# Designing a minibinder for a zinc-ribbon protein

The target is a zinc-ribbon domain-containing protein from Methanomassiliicoccales.

Target sequence: MSNCAKCGKPLLEGMRFCPYCGQPLAAEEMERFEPAKGEVVTAVAAPAHIMGREGAYAMAMTSEKLIFARIREVGVDRAKDELRHAGLFMPGSSSCDNVSRFYEMTPNQVIAETEVNFPVEASDVTSVHLSYDGDGGERYIIKLRTEDMELTFTLPYDKYYRDLLFRMFEGRITW

Starting binder: MSSYEEILRDVLRRFGLEGYFPVISEKLPKNAKDDRELIKELEEAEKESDSPYEKGILRNLRWYLESQLD

The predicted pose of the binder on its target:
Amino acid sequence: MSNCAKCGKPLLEGMRFCPYCGQPLAAEEMERFEPAKGEVVTAVAAPAHIMGREGAYAMAMTSEKLIFARIREVGVDRAKDELRHAGLFMPGSSSCDNVSRFYEMTPNQVIAETEVNFPVEASDVTSVHLSYDGDGGERYIIKLRTEDMELTFTLPYDKYYRDLLFRMFEGRITW
Amino acid sequence: MSSYEEILRDVLRRFGLEGYFPVISEKLPKNAKDDRELIKELEEAEKESDSPYEKGILRNLRWYLESQLD
Repeated sequence: MSNCAKCGKPLLEGMRFCPYCGQPLAAEEMERFEPAKGEVVTAVAAPAHIMGREGAYAMAMTSEKLIFARIREVGVDRAKDELRHAGLFMPGSSSCDNVSRFYEMTPNQVIAETEVNFPVEASDVTSVHLSYDGDGGERYIIKLRTEDMELTFTLPYDKYYRDLLFRMFEGRITW
Repeated sequence: MSSYEEILRDVLRRFGLEGYFPVISEKLPKNAKDDRELIKELEEAEKESDSPYEKGILRNLRWYLESQLD
């Protein structure tokens, strides 16, 4: 078990940065992922389910990019959602921590949190198509394209999430 | 009618950020009587903040509230 040399907290296998204090664990990797001045996570949408990938992700948004970060999926349950919204958040425990932590992390820390996390630079995106799927649980289907790839994922049917995508990809998004 | 405090706490709670209530609340004039007025307070506080992380939280709260309007 390894602990961060700066803050003492335990590190997960494969981390390139301490997710708690930002301490680089491999200095050469740190220099390639240093954040732009002032770039922070402004919004997080979850859960995202990505076609071709296992498990649930959070879609963290900054001024420059989307970051898809692996999370544990909590089953959708109105009672559980209400308890989370009632402030039953406890440090170091529960699925509520999995997405709120991203607001306290640099973009590079989010990208490095697990080896399956990845960014998509907004400037690389040529088009986004948003559609609604009511048959399987009321969700948005998002097809996001760059010159080299297409990423298809879903988000819950939440006007806030739709509005985030329209803000970031104004002029490049249709539905 | 919800008080200013109830509105701000409810929004923060939805994102798991209720622990930031004291820090955020002290940055606001606390005059808002509804969501639209709170949006204006959050926008002004975001512009005046020197902290990128604080700006991000304030912007997120504002964007959420805006999404709940027509």

All structures and binding effects here are computed by a model rather than measured.

Step 1. Changing the binder's phenylalanine 15 to tyrosine and glutamate 18 to aspartate scores far below the starting design, which remains the parent. Phe15, in helix 1, packs against target Tyr160, while Glu18 has no steady partner. The variant cannot be placed reliably. An added hydroxyl may suit that aromatic contact poorly, but neither replacement is tested alone.

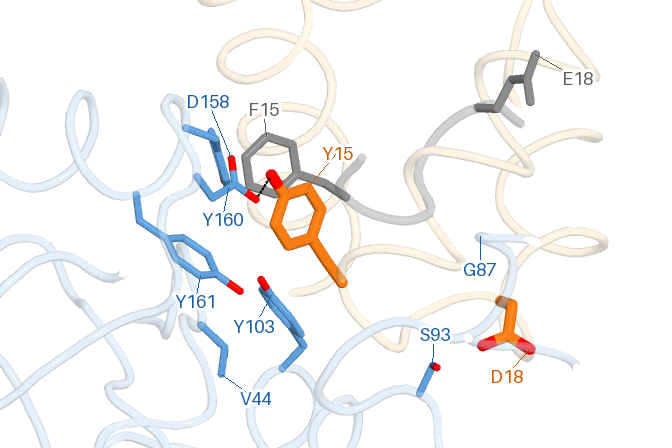
Phenylalanine 15 to tyrosine and glutamate 18 to aspartate, with old side chains gray, new ones orange and target residues, including Tyr103 and Tyr160, blue. The close-ups each come from a single predicted structure, whose polar contacts are dashed; the description keeps to bonds found in a majority of the models.

Step 2. Valine 11 to phenylalanine, glutamate 41 to aspartate and asparagine 60 to glycine are together predicted to be strongly deleterious. Only Asn60, in helix 4, has steady contacts in the parent, hydrogen bonding to target Tyr103 and Tyr160. Glycine cannot make those side-chain bonds and tends to loosen helices, which may explain why no convincing complex emerges.

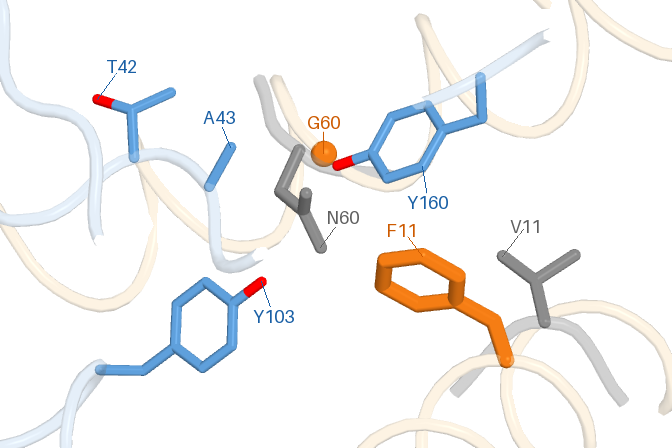
Asparagine 60 to glycine and valine 11 to phenylalanine, overlaid on the parent's pose near target Thr42, Tyr103 and Tyr160.

Step 3. With serine 51 to asparagine and tyrosine 64 to phenylalanine, the modelled interface improves, and both carry forward. Ser51, in a loop, has no steady partner, whereas the longer Asn51 hydrogen bonds to the backbone of target Pro19 and Tyr20 and rests against the latter. Phe64 keeps the packing on target Tyr160, so the hydroxyl looks dispensable. The new bonds are a plausible, though not isolated, source of the gain.

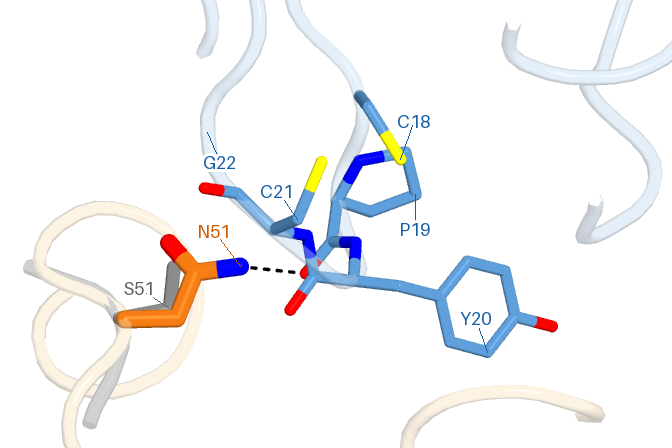
Serine 51 to asparagine beside target Pro19 and Tyr20, with the old binder overlaid on the new pose.

Step 4. Tyrosine 20 to histidine, tryptophan 63 to threonine and phenylalanine 64 to leucine give a variant predicted to bind much worse. In the parent, binder Tyr20 hydrogen bonds to target Glu104, Trp63 covers target Thr42, Met61, Leu164 and Arg167, and Phe64 meets target Tyr160. Shrinking all three probably sacrifices too much buried surface, and the binder's placement becomes uncertain.

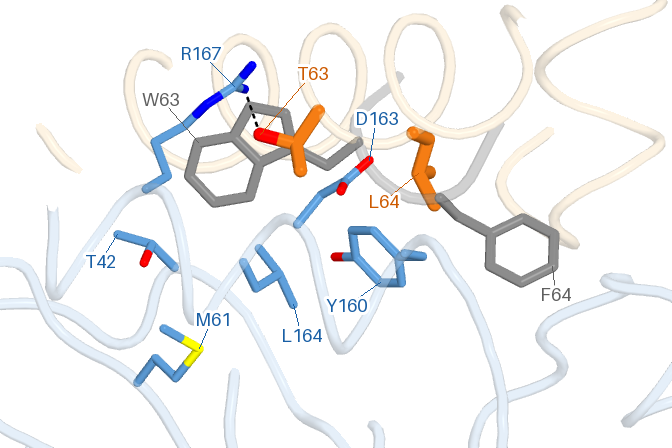
Tryptophan 63 to threonine and phenylalanine 64 to leucine, with target Thr42, Met61, Tyr160, Leu164 and Arg167.

Step 5. The predicted effect of glutamate 26 to isoleucine, asparagine 51 to histidine and phenylalanine 64 to isoleucine is strongly negative. These remove the side chains behind a salt bridge to target Lys9, the backbone bonds at target Pro19 and Tyr20, and the ring packing on target Tyr160. Without a trustworthy pose, the losses cannot be weighed separately.

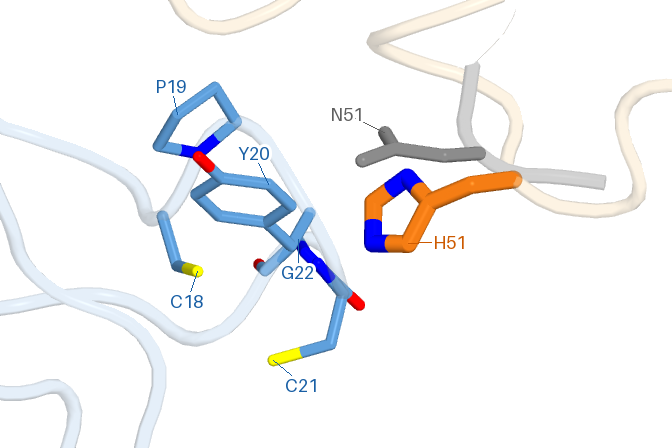
Asparagine 51 to histidine, overlaid on the parent's pose beside target residues Cys18 to Gly22.

Step 6. Proline 22 to glutamate, in helix 2, is predicted to be neutral, so the parent stays. Neither side chain holds a steady contact with the target. Elsewhere, binder Tyr53 picks up packing on target Pro35, to no evident benefit.

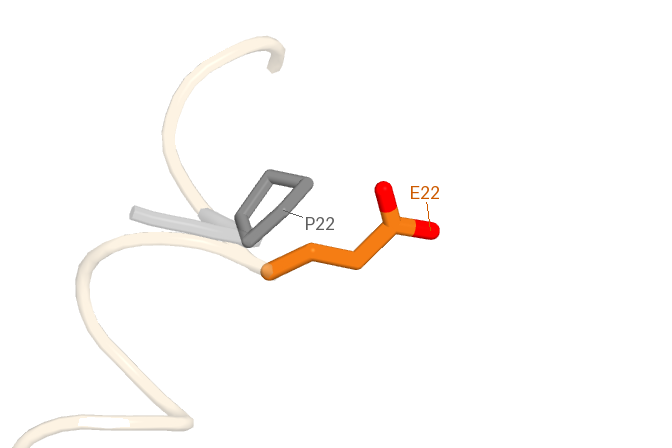
Proline 22 to glutamate, with no target residue near enough to draw.

Step 7. Glutamate 54 to glutamine with asparagine 60 to threonine scores above the parent and takes its place. Both sit in helix 4. Glu54 only grazes target Pro19, but Gln54, whose amide can donate a hydrogen bond, engages its backbone. Thr60 keeps the bond to target Tyr103, packs on that ring, and trades the bond to target Tyr160 for one to the backbone of target Thr42. Binder Ile57 also settles against Tyr103, while Trp63 leaves target Thr42 and Met61. Either replacement could be responsible.

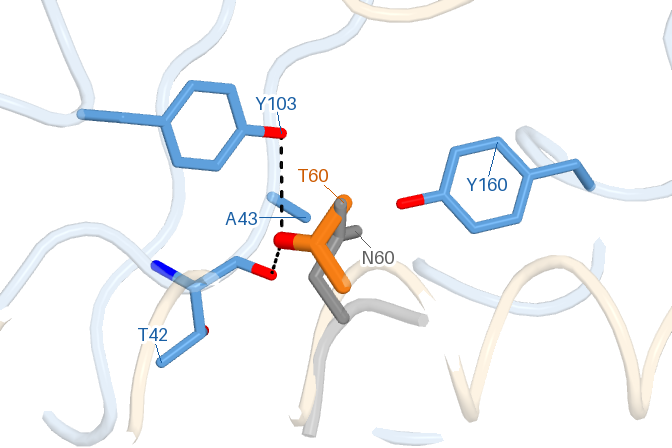
Asparagine 60 to threonine among target Thr42, Ala43, Tyr103 and Tyr160.

Step 8. Serine 49 to threonine, arginine 62 to isoleucine and aspartate 70 to glutamine make the modelled interface deteriorate sharply. Ser49 and Arg62 have no steady partners. The terminal Asp70 forms a salt bridge with target Lys159, though it also lies near the like-charged target Asp163. Neutral glutamine gives up that bridge, but this hardly explains why the whole pose becomes unreliable.

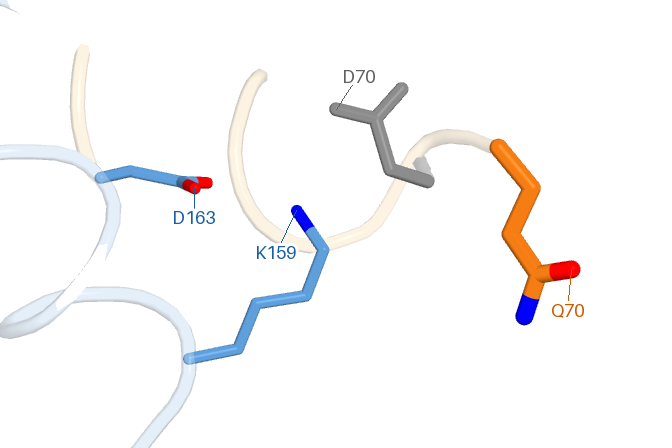
Aspartate 70 to glutamine, overlaid on the parent's pose near target Lys159 and Asp163.

Step 9. After glycine 16 to serine and tyrosine 20 to phenylalanine, the design is predicted to bind far worse. The backbone of Gly16, in a loop, hydrogen bonds to target Ser100, which Ser16 merely brushes. Phe20 still packs on target Met15, Pro19 and Glu104, but loses target Leu12 and has no hydroxyl to bond with Glu104. The binder shifts, bringing its Tyr53 onto target Phe33. Either lost hydrogen bond may have helped hold it in register.

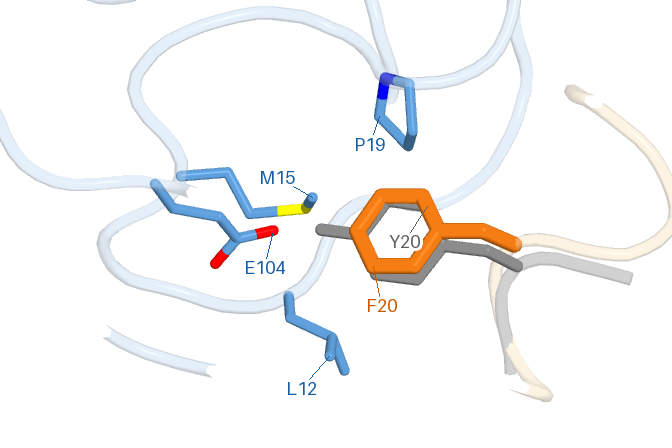
Tyrosine 20 to phenylalanine, with target Leu12, Met15, Pro19 and Glu104.

Step 10. Lysine 30 to glycine is predicted to be beneficial and is kept. This loop position has no steady target contact before or after, although binder Tyr53 gains packing on target Glu104. Glycine may let the loop relax, but the contacts offer no direct explanation.

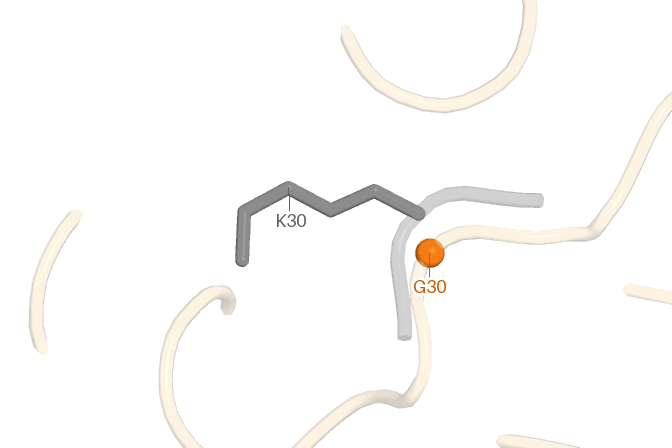
Lysine 30 to glycine, with no target residue within drawing range.

Step 11. Proline 22 to glutamate, paired with aspartate 70 to glutamine, scores below the parent. Glu22 loses proline's faint touch on target Tyr20. Asp70 has no steady partner in this parent, and Gln70 only skims target Lys159 and Asp163. Binder Ser67 gains a hydrogen bond to Asp163, while binder Tyr20 leaves target Leu12. Since Glu22 was neutral in step 6, suspicion falls on Gln70, though the parent has changed since then.

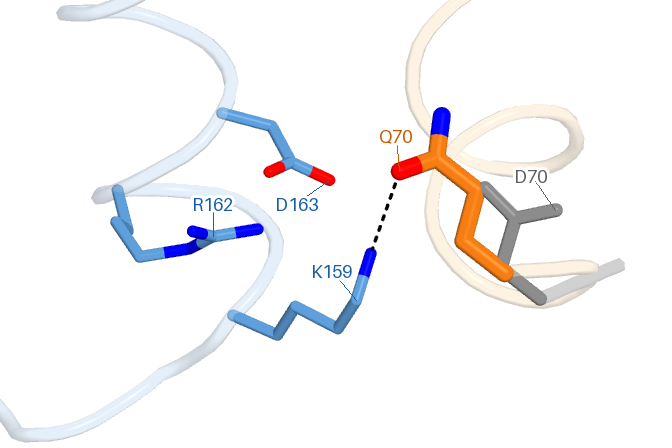
Aspartate 70 to glutamine near target Lys159, Arg162 and Asp163.

Step 12. For proline 22 to glutamate, glutamate 26 to serine and arginine 62 to isoleucine, the predicted effect is positive, and all three enter the parent. None of the new side chains has a steady target contact. The Glu26 salt bridge to target Lys9 disappears, as does the packing of binder Asn51 on target Cys21. The contacts leave the gain unexplained, but the bridge is evidently dispensable here.

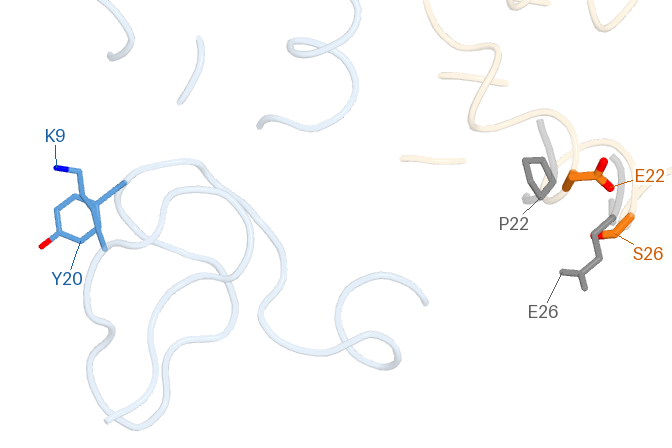
Glutamate 26 to serine and proline 22 to glutamate, with target Lys9 and Tyr20.

Step 13. Threonine 60 to aspartate, on its own, is predicted to be severely deleterious. Thr60 bonds to the backbone of target Thr42 and both bonds to and packs on target Tyr103, whereas the variant finds no dependable pose. Asparagine, about the size of aspartate, was accommodated here, so the likely trouble is a partly buried charge that cannot donate a hydrogen bond.

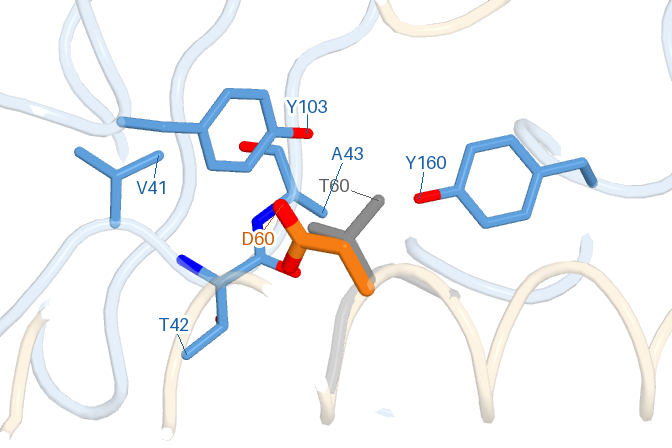
Threonine 60 to aspartate, overlaid on the parent's pose by target Thr42, Tyr103 and Tyr160.

Step 14. Tyrosine 53 to arginine plus phenylalanine 64 to asparagine scores far below the parent. Tyr53, in helix 4, lies against target Phe17, Pro35, Val40, Glu104 and Met105, and Phe64 against target Tyr160. Charged or polar side chains are probably poor substitutes for rings on these largely hydrophobic patches, and the model cannot settle on a binding mode.

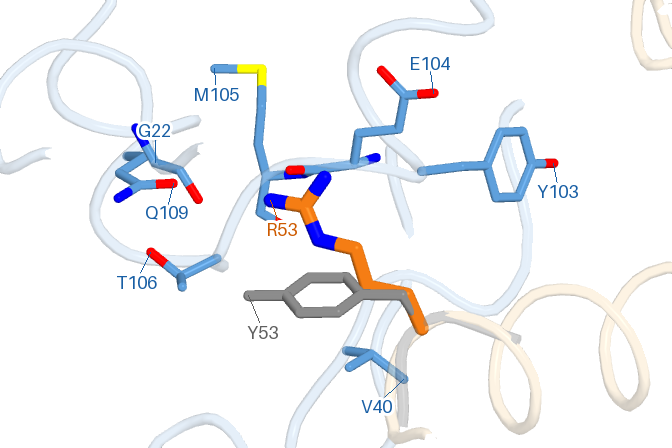
Tyrosine 53 to arginine, overlaid on the parent's pose near target Val40, Glu104 and Met105.

Step 15. The modelled interface deteriorates greatly with arginine 13 to proline, glycine 56 to alanine and glutamate 66 to leucine. Pro13 loses arginine's packing on target Met90 and may disturb helix 1, while Leu66 gives up the salt bridge to target Arg167. Gly56 lies lightly against target Val40, Val41, Thr42 and Tyr103. Ala56 packs on Thr42, but binder Arg59 loses that residue and Thr60 loses its bond to Tyr103, hinting that the added methyl crowds the site.

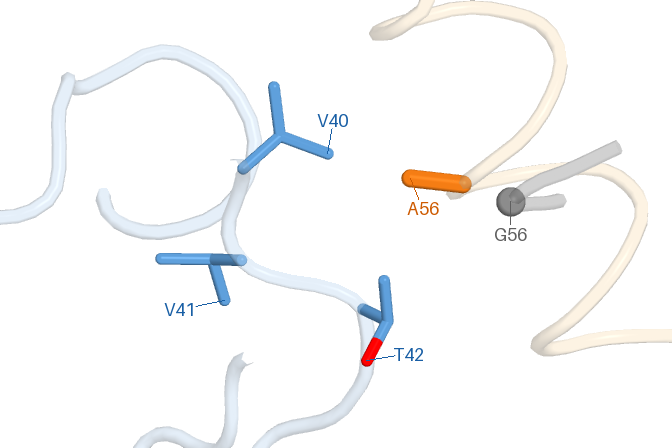
Glycine 56 to alanine beside target Val40, Val41 and Thr42.

The best design overall comes from step 12 and retains the replacements from steps 3, 7 and 10. It is predicted to bind far better than the start, with a confidently modelled interface.

Final binder: MSSYEEILRDVLRRFGLEGYFEVISSKLPGNAKDDRELIKELEEAEKESDNPYQKGILRTLIWFLESQLD

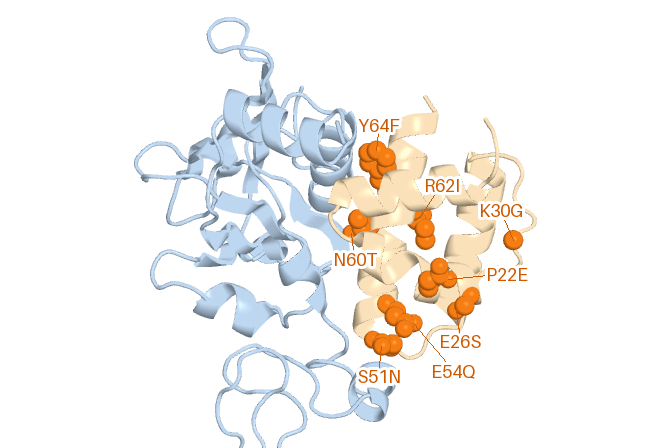
The final complex, with the target pale blue, the binder pale orange and side chains that differ from the start as orange spheres.

The predictions favor a binder anchored by helix 4, with aromatic rings on the target's hydrophobic patches: Tyr53 on Phe17, Pro35, Val40 and Met105, Trp63 on Thr42, Leu164 and Arg167, and Phe64, joined by Phe15 from helix 1, on Tyr160. Target Tyr103 takes packing from binder Leu17 and Ile57 and a hydrogen bond from position 60, which suits a small, neutral, polar residue such as threonine.

Around this core, the favored designs keep binder Tyr20 bonded to target Glu104 and have amides at 51 and 54 that can reach the target backbone near Pro19. Binder Arg14, Glu66 and Asp70 complement target Asp158, Arg167 and Lys159, respectively.

The clearest thing to avoid is aspartate at binder position 60. The predictions also discourage losing the aromatic anchors, enlarging Gly16 or Gly56, putting proline in helix 1, and neutralizing Glu66 or Asp70, although those warnings all rest on combined replacements.